# Mutating a nanobody against a Sphaerotilus periplasmic protein

The target is a periplasmic biopolymer transport protein from Sphaerotilus, possibly just one domain of it: MVLTDSDWVRVPEIEYPLASRRLKEEGTVIVRALIDTRGTPKQVALQRSSGHARLDQAALRAAMGARVKPRTENGVPFEFWIAMPLAFELE

The starting binder is a nanobody: QVQLVESGGGLVQPGGRLRLSCAASGFTFFFYKMQWYRQSPGTERELVAAIAAGTFKTDYGDSVKGRFTISRDNAKTTVYLEMNSLKPEDTATYYCSASLLEERYWGRGTQVTVSS

Numbering runs sequentially along each chain, with no antibody scheme. Structures and outcomes alike are computed, so every verdict on binding is a prediction from a modeled interface.

The nanobody's CDR1 loop meets target Leu3, Asp5, Trp8, Val11, Pro12 and the strand from Met84 to Leu86. CDR2 lies against target Tyr16 and Glu89 to Glu91, while CDR3 reaches target Thr28, Ile30, Arg48 and Pro85. Each design mutates the best binder so far, called the template, and is compared with it.

## L100E

Is binding preserved in the L100E variant? No, it's predicted to be reduced. In CDR3, glutamate rests on target Pro85 as leucine did, but probably suffers from placing a charge beside that nonpolar ring. The template keeps Leu100.

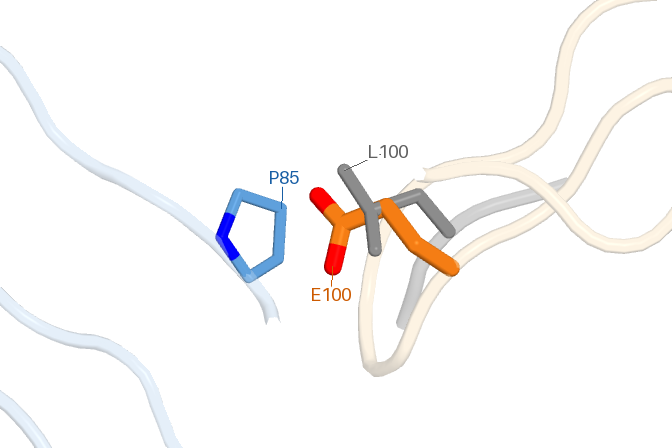
L100E beside target Pro85, with the old side chain gray, the new one orange and target residues blue. These views use one predicted model apiece and draw its polar contacts as dashes; the text counts only contacts that most of the models share.

## G26I/G54R/L100P

What's the binding outcome of G26I/G54R/L100P? A large predicted reduction, so the template stays. Binder Gly26 grazes target Thr4, Gly54 has no steady partner and Leu100 meets target Pro85. The variant cannot be placed reliably. Replacing flexible glycines or adding a rigid proline could distort the loops.

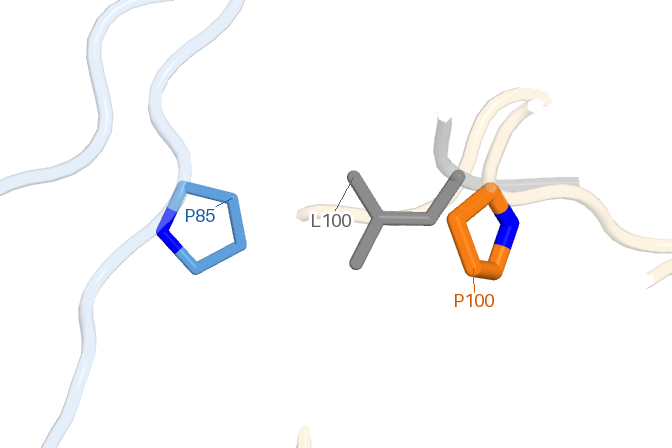
L100P near target Pro85, with the variant overlaid on the template's pose.

## F31H/T55W

With F31H/T55W, is binding tightened or loosened? Greatly loosened, by the look of the model, and both are dropped. Binder Phe31 nestles among target Trp8, Pro12, Met84, Pro85 and Leu86, while Thr55 touches target Tyr16 and hydrogen-bonds to the Glu89 backbone. No dependable pose remains. Histidine may be too polar, or tryptophan too bulky.

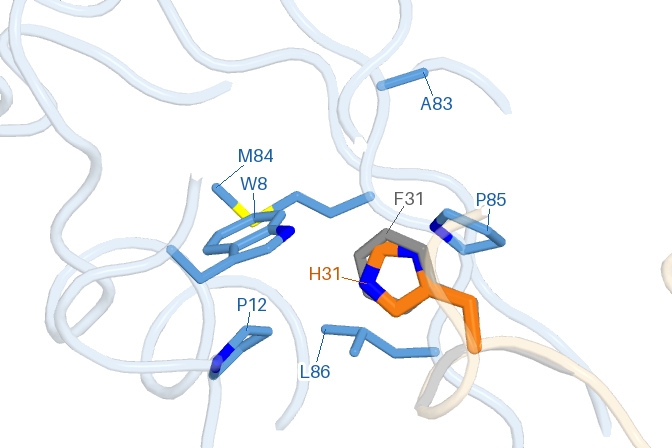
F31H overlaid on the template's pose, near target Trp8, Pro12, Met84 and Pro85.

## T28Y/F29I

If we make T28Y/F29I, do we lose affinity? Yes, predicted affinity falls sharply, and neither is kept. Binder Thr28 hydrogen-bonds to target Trp8 and the Leu3 backbone, and the backbone of binder Phe29 bonds to target Asp5. The variant's placement is uncertain, perhaps because tyrosine holds its hydroxyl too far out for threonine's bonds.

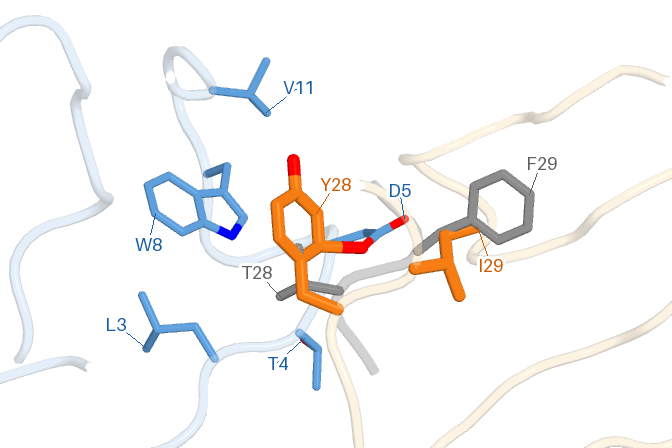
T28Y/F29I near target Leu3, Asp5 and Trp8.

## T28Y/F30V

Would the T28Y/F30V variant bind weaker than the template, or stronger? Much weaker, the model suggests, so the template stands. Besides replacing the threonine, this removes the binder's Phe30 ring from target Val11 and Pro12, and again no clear pose emerges. The shared T28Y is the natural suspect, though it is never tested alone.

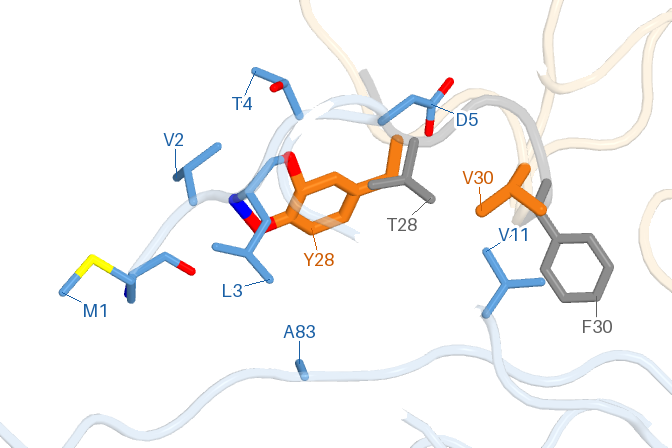
T28Y/F30V near target Leu3, Asp5 and Val11.

## G54F/F56G/E103D

Is G54F/F56G/E103D harmful or helpful to the complex? Helpful, as modeled, and this becomes the template. Where glycine had no partner, Phe54 in CDR2 now lies against target Ile14 and Leu86. Binder positions 56 and 103 make no steady contact before or after. Covering that hydrophobic patch plausibly explains the gain, although the mutations arrive together.

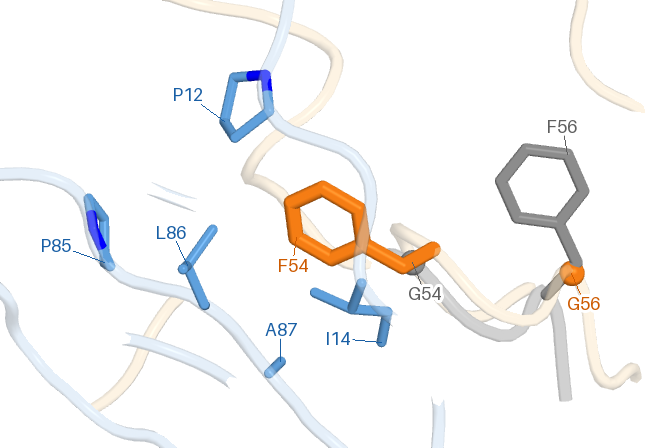
G54F/F56G near target Ile14, Leu86 and Ala87.

## G26S/F27L/F31D

Is binding preserved with G26S/F27L/F31D? No, it's predicted to drop steeply, and all three are discarded. Binder Gly26 and Phe27 only brush the target's N-terminal stretch, whereas Phe31 occupies a nonpolar pocket. The model finds no convincing pose, and burying aspartate's charge there is a likely cause.

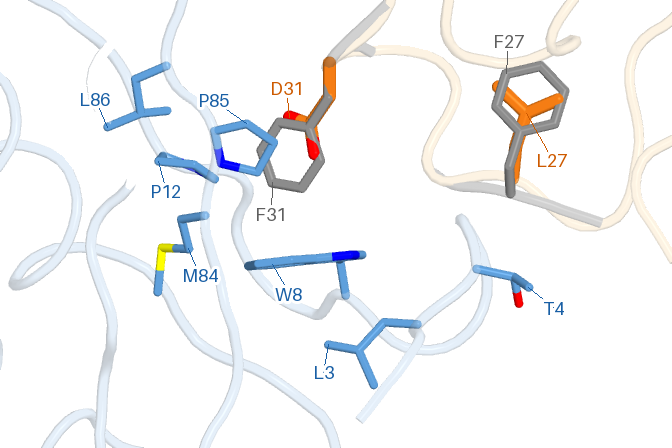
F31D and F27L overlaid on the template's pose, near target Leu3, Trp8 and Met84.

## Y32W

What does Y32W do to binding? It brings a predicted improvement and joins the template. Neither tyrosine nor tryptophan at this CDR1 position steadily touches the target, and binder Phe31 even loses its contact with target Leu86. The contacts don't explain the gain; the larger ring may support the loop from within.

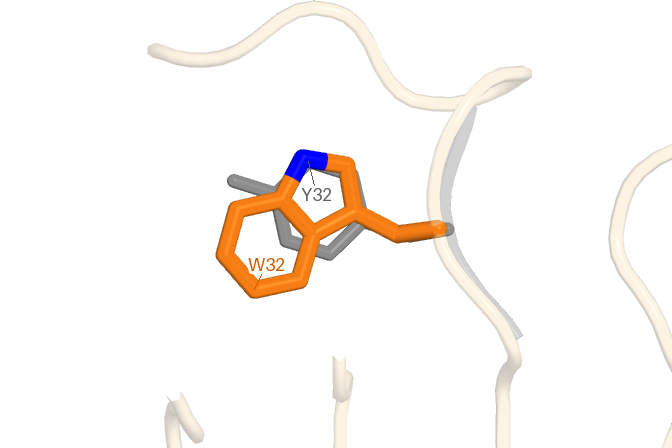
Y32W, with no target residue close enough to draw.

## G26H/F27L/F31L

Does G26H/F27L/F31L tighten or loosen binding? It loosens it greatly in the model, leaving the template unchanged. Binder His26 only skims target Thr4, as glycine did, and Leu27 gains a backbone hydrogen bond with target Asp5. But Leu31 keeps only target Pro85, giving up Trp8 and Met84, and binder Leu101 leaves target Arg48. Hydrophobicity alone seems insufficient at position 31.

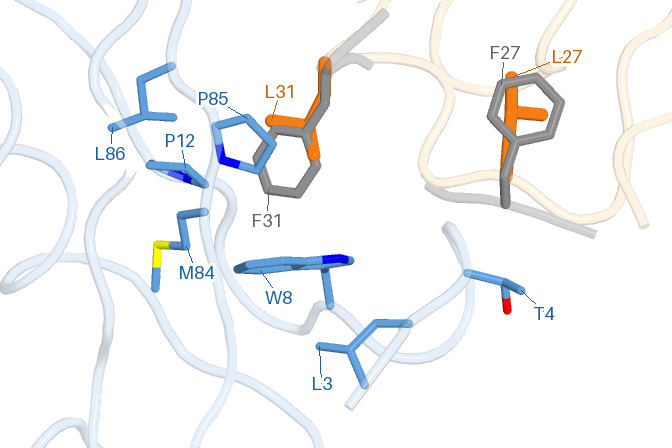
F31L and F27L near target Leu3, Trp8, Met84 and Pro85.

## G26W/L100H

If we make G26W/L100H, do we lose affinity? Yes, computed affinity falls a long way, so neither stays. One mutation adds a large ring near target Thr4, and the other puts a polar ring near target Pro85. Without a trustworthy pose, either could be responsible.

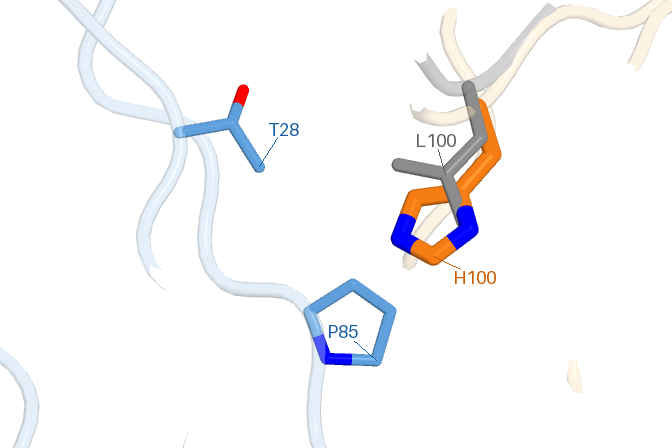
L100H overlaid on the template's pose, near target Thr28 and Pro85.

## F31S

Would F31S bind weaker than the template, or stronger? Far weaker, by prediction, and Phe31 stays. Serine hardly reaches target Pro85 and loses Trp8 and Met84 altogether. This single mutation isolates the position's importance: together with the histidine, aspartate and leucine designs, it suggests the pocket needs a broad, nonpolar ring.

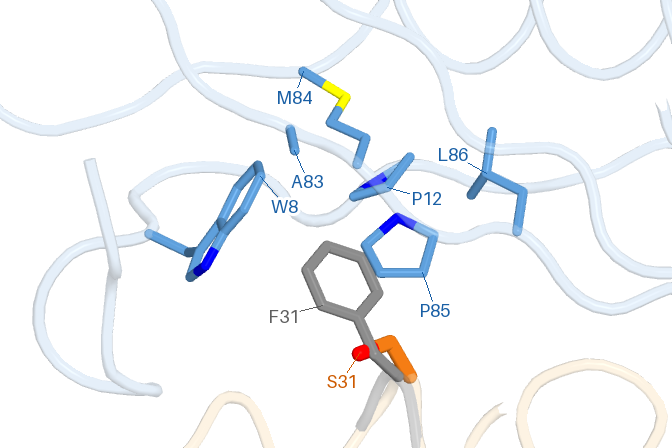
F31S near target Trp8, Met84 and Pro85.

## F27K/F54W

Is F27K/F54W harmful or helpful? Harmful, in the model, so both are set aside. Binder Lys27 trades light contacts with target Leu3 to Asp5 for packing on Val2. Trp54 retains phenylalanine's partners, target Ile14, Leu86 and Ala87, and adds Pro12. Binder Thr28 also gains a backbone bond with target Leu3. These extra contacts leave the loss unexplained, though Phe27 may help support CDR1.

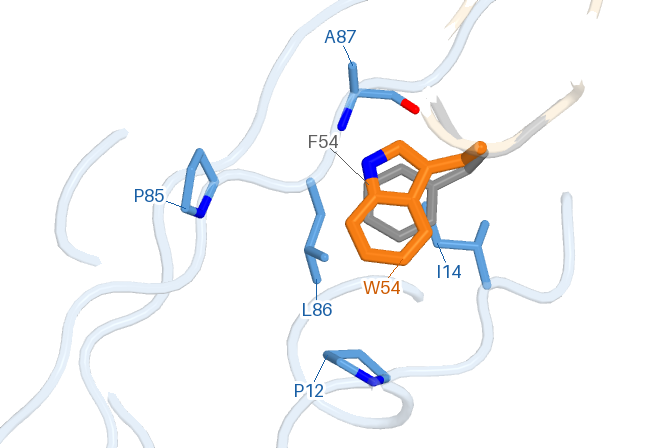
F54W near target Pro12, Ile14, Leu86 and Ala87.

## L100F

Is binding preserved in the L100F variant? No, it's predicted to be greatly reduced, and leucine remains. The ring adds target Thr28 to the Pro85 contact, and binder Phe31 regains target Leu86. However, binder Leu101 loses target Ile30, and Glu102 loses the salt bridge it makes to target Arg48 in this template. The bulk seems to displace its CDR3 neighbors.

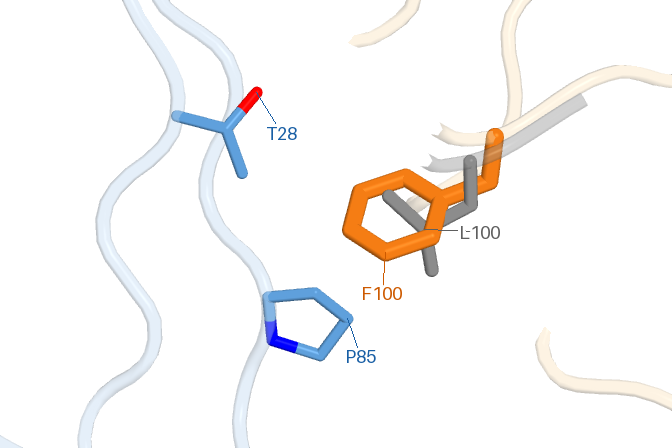
L100F near target Thr28 and Pro85.

## F30H/T55K/E102Q

What's the binding outcome of F30H/T55K/E102Q? No meaningful predicted shift, so the template holds. Binder His30 keeps target Val11 but loses Trp8 and Pro12. Lys55 gives up target Tyr16 and Glu89 and merely brushes Ile14, while neutral Gln102 loses the salt bridge. Binder Phe31 regains target Leu86. The lost contacts may be dispensable, or the mutations may offset one another.

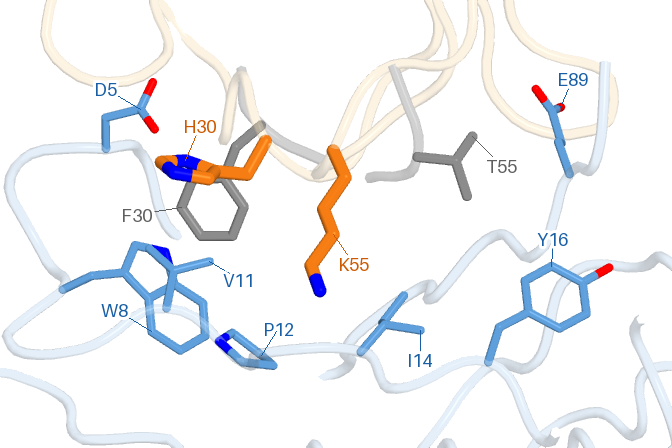
F30H/T55K near target Val11, Ile14, Tyr16 and Glu89.

## F30A/F54N

With F30A/F54N, is binding tightened or loosened? Tightened, by the look of the model, giving a new template. Binder Ala30 sheds the ring's packing and only grazes target Asp5 and Val11. Asn54 keeps target Ile14, loses Leu86 and hydrogen-bonds to the Ala87 backbone, while binder Phe31 regains target Leu86. The new bond or a roomier CDR1 could be responsible.

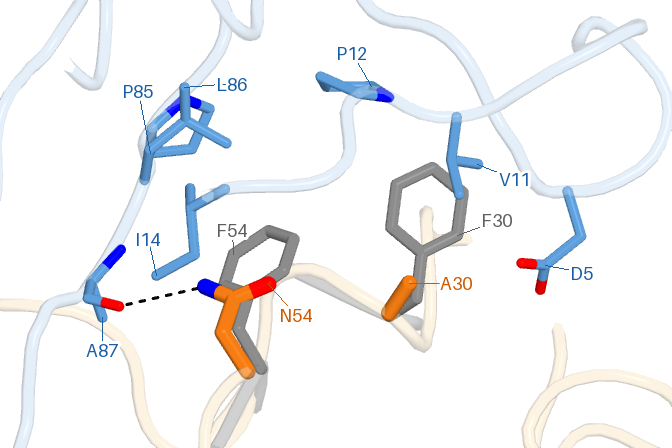
F54N and F30A near target Val11, Ile14 and Ala87.

## T28S/N54D

If we make T28S/N54D, do we lose affinity? Yes, predicted affinity falls heavily, and both are dropped. These modest-looking changes leave no reliable pose. Serine lacks the methyl group that may help binder Thr28 sit on target Trp8. Aspartate lacks the amide that could donate a bond to the target's Ala87 backbone, and brings a charge beside Ile14.

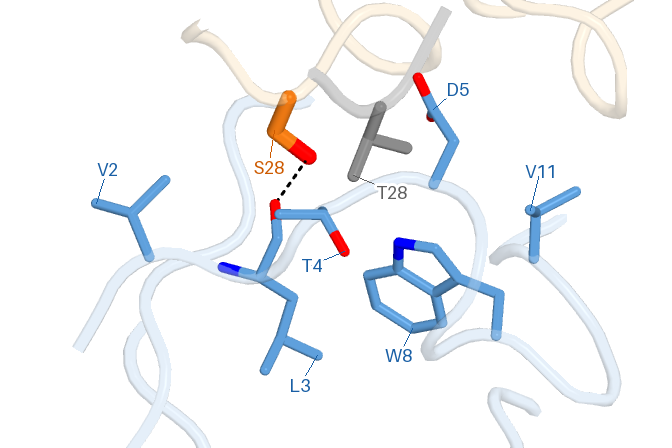
T28S near target Leu3, Asp5 and Trp8.

## N54F/L100V

Would N54F/L100V bind weaker than the template, or stronger? Stronger, the model suggests, and both are kept. Binder Phe54 exchanges asparagine's hydrogen bond for packing across target Ile14, Leu86 and Ala87. Val100 retains target Pro85 with a smaller nonpolar side chain. Either may contribute, and phenylalanine's return hints that the previous gain owed something to F30A.

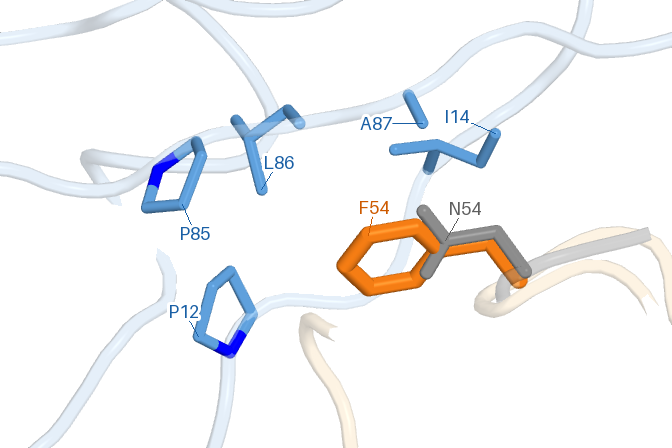
N54F near target Ile14, Leu86 and Ala87.

## What this target wants

The best design carries F30A/Y32W/G54F/F56G/L100V/E103D and is predicted to bind far better than the start, with a confidently modeled interface: QVQLVESGGGLVQPGGRLRLSCAASGFTFAFWKMQWYRQSPGTERELVAAIAAFTGKTDYGDSVKGRFTISRDNAKTTVYLEMNSLKPEDTATYYCSASVLEDRYWGRGTQVTVSS

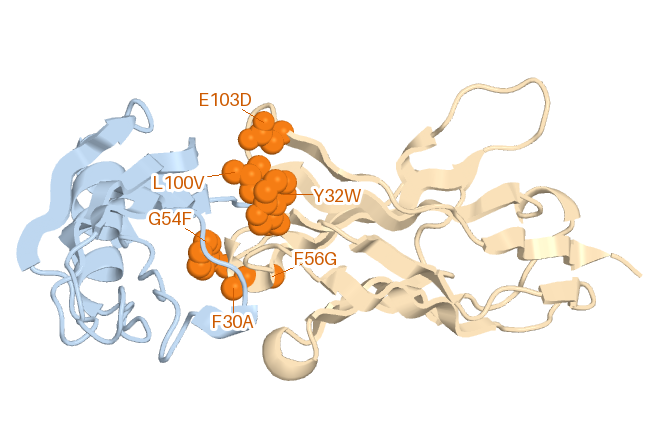
The final complex, with the target pale blue, the binder pale orange and the changed side chains as orange spheres.

The predictions favor a CDR1 anchored by Phe31, whose ring fills the pocket of target Trp8, Pro12, Met84, Pro85 and Leu86. They also favor keeping binder Thr28 for its hydrogen bonds to target Leu3 and Trp8, although it is only ever mutated in combination. Binder position 30 can be small, and Trp32 helps without a steady contact.

In CDR2, they lean toward Phe54 over target Ile14, Leu86 and Ala87, with asparagine also workable. In CDR3, they favor a compact aliphatic residue at 100 against target Pro85, leaving binder Leu101 on target Thr28, Ile30 and Arg48. The best design retains salt bridges from binder Lys33 to target Glu89 and from binder Glu102 to target Arg48, but the first is untested and the second appears expendable.

The models discourage smaller or polar residues at binder position 31, bulk or negative charge at 100 and, less certainly, replacing Thr28 or putting a charge at 54. Extra contacts alone do not ensure better predicted binding, especially when a neighbor loses its own.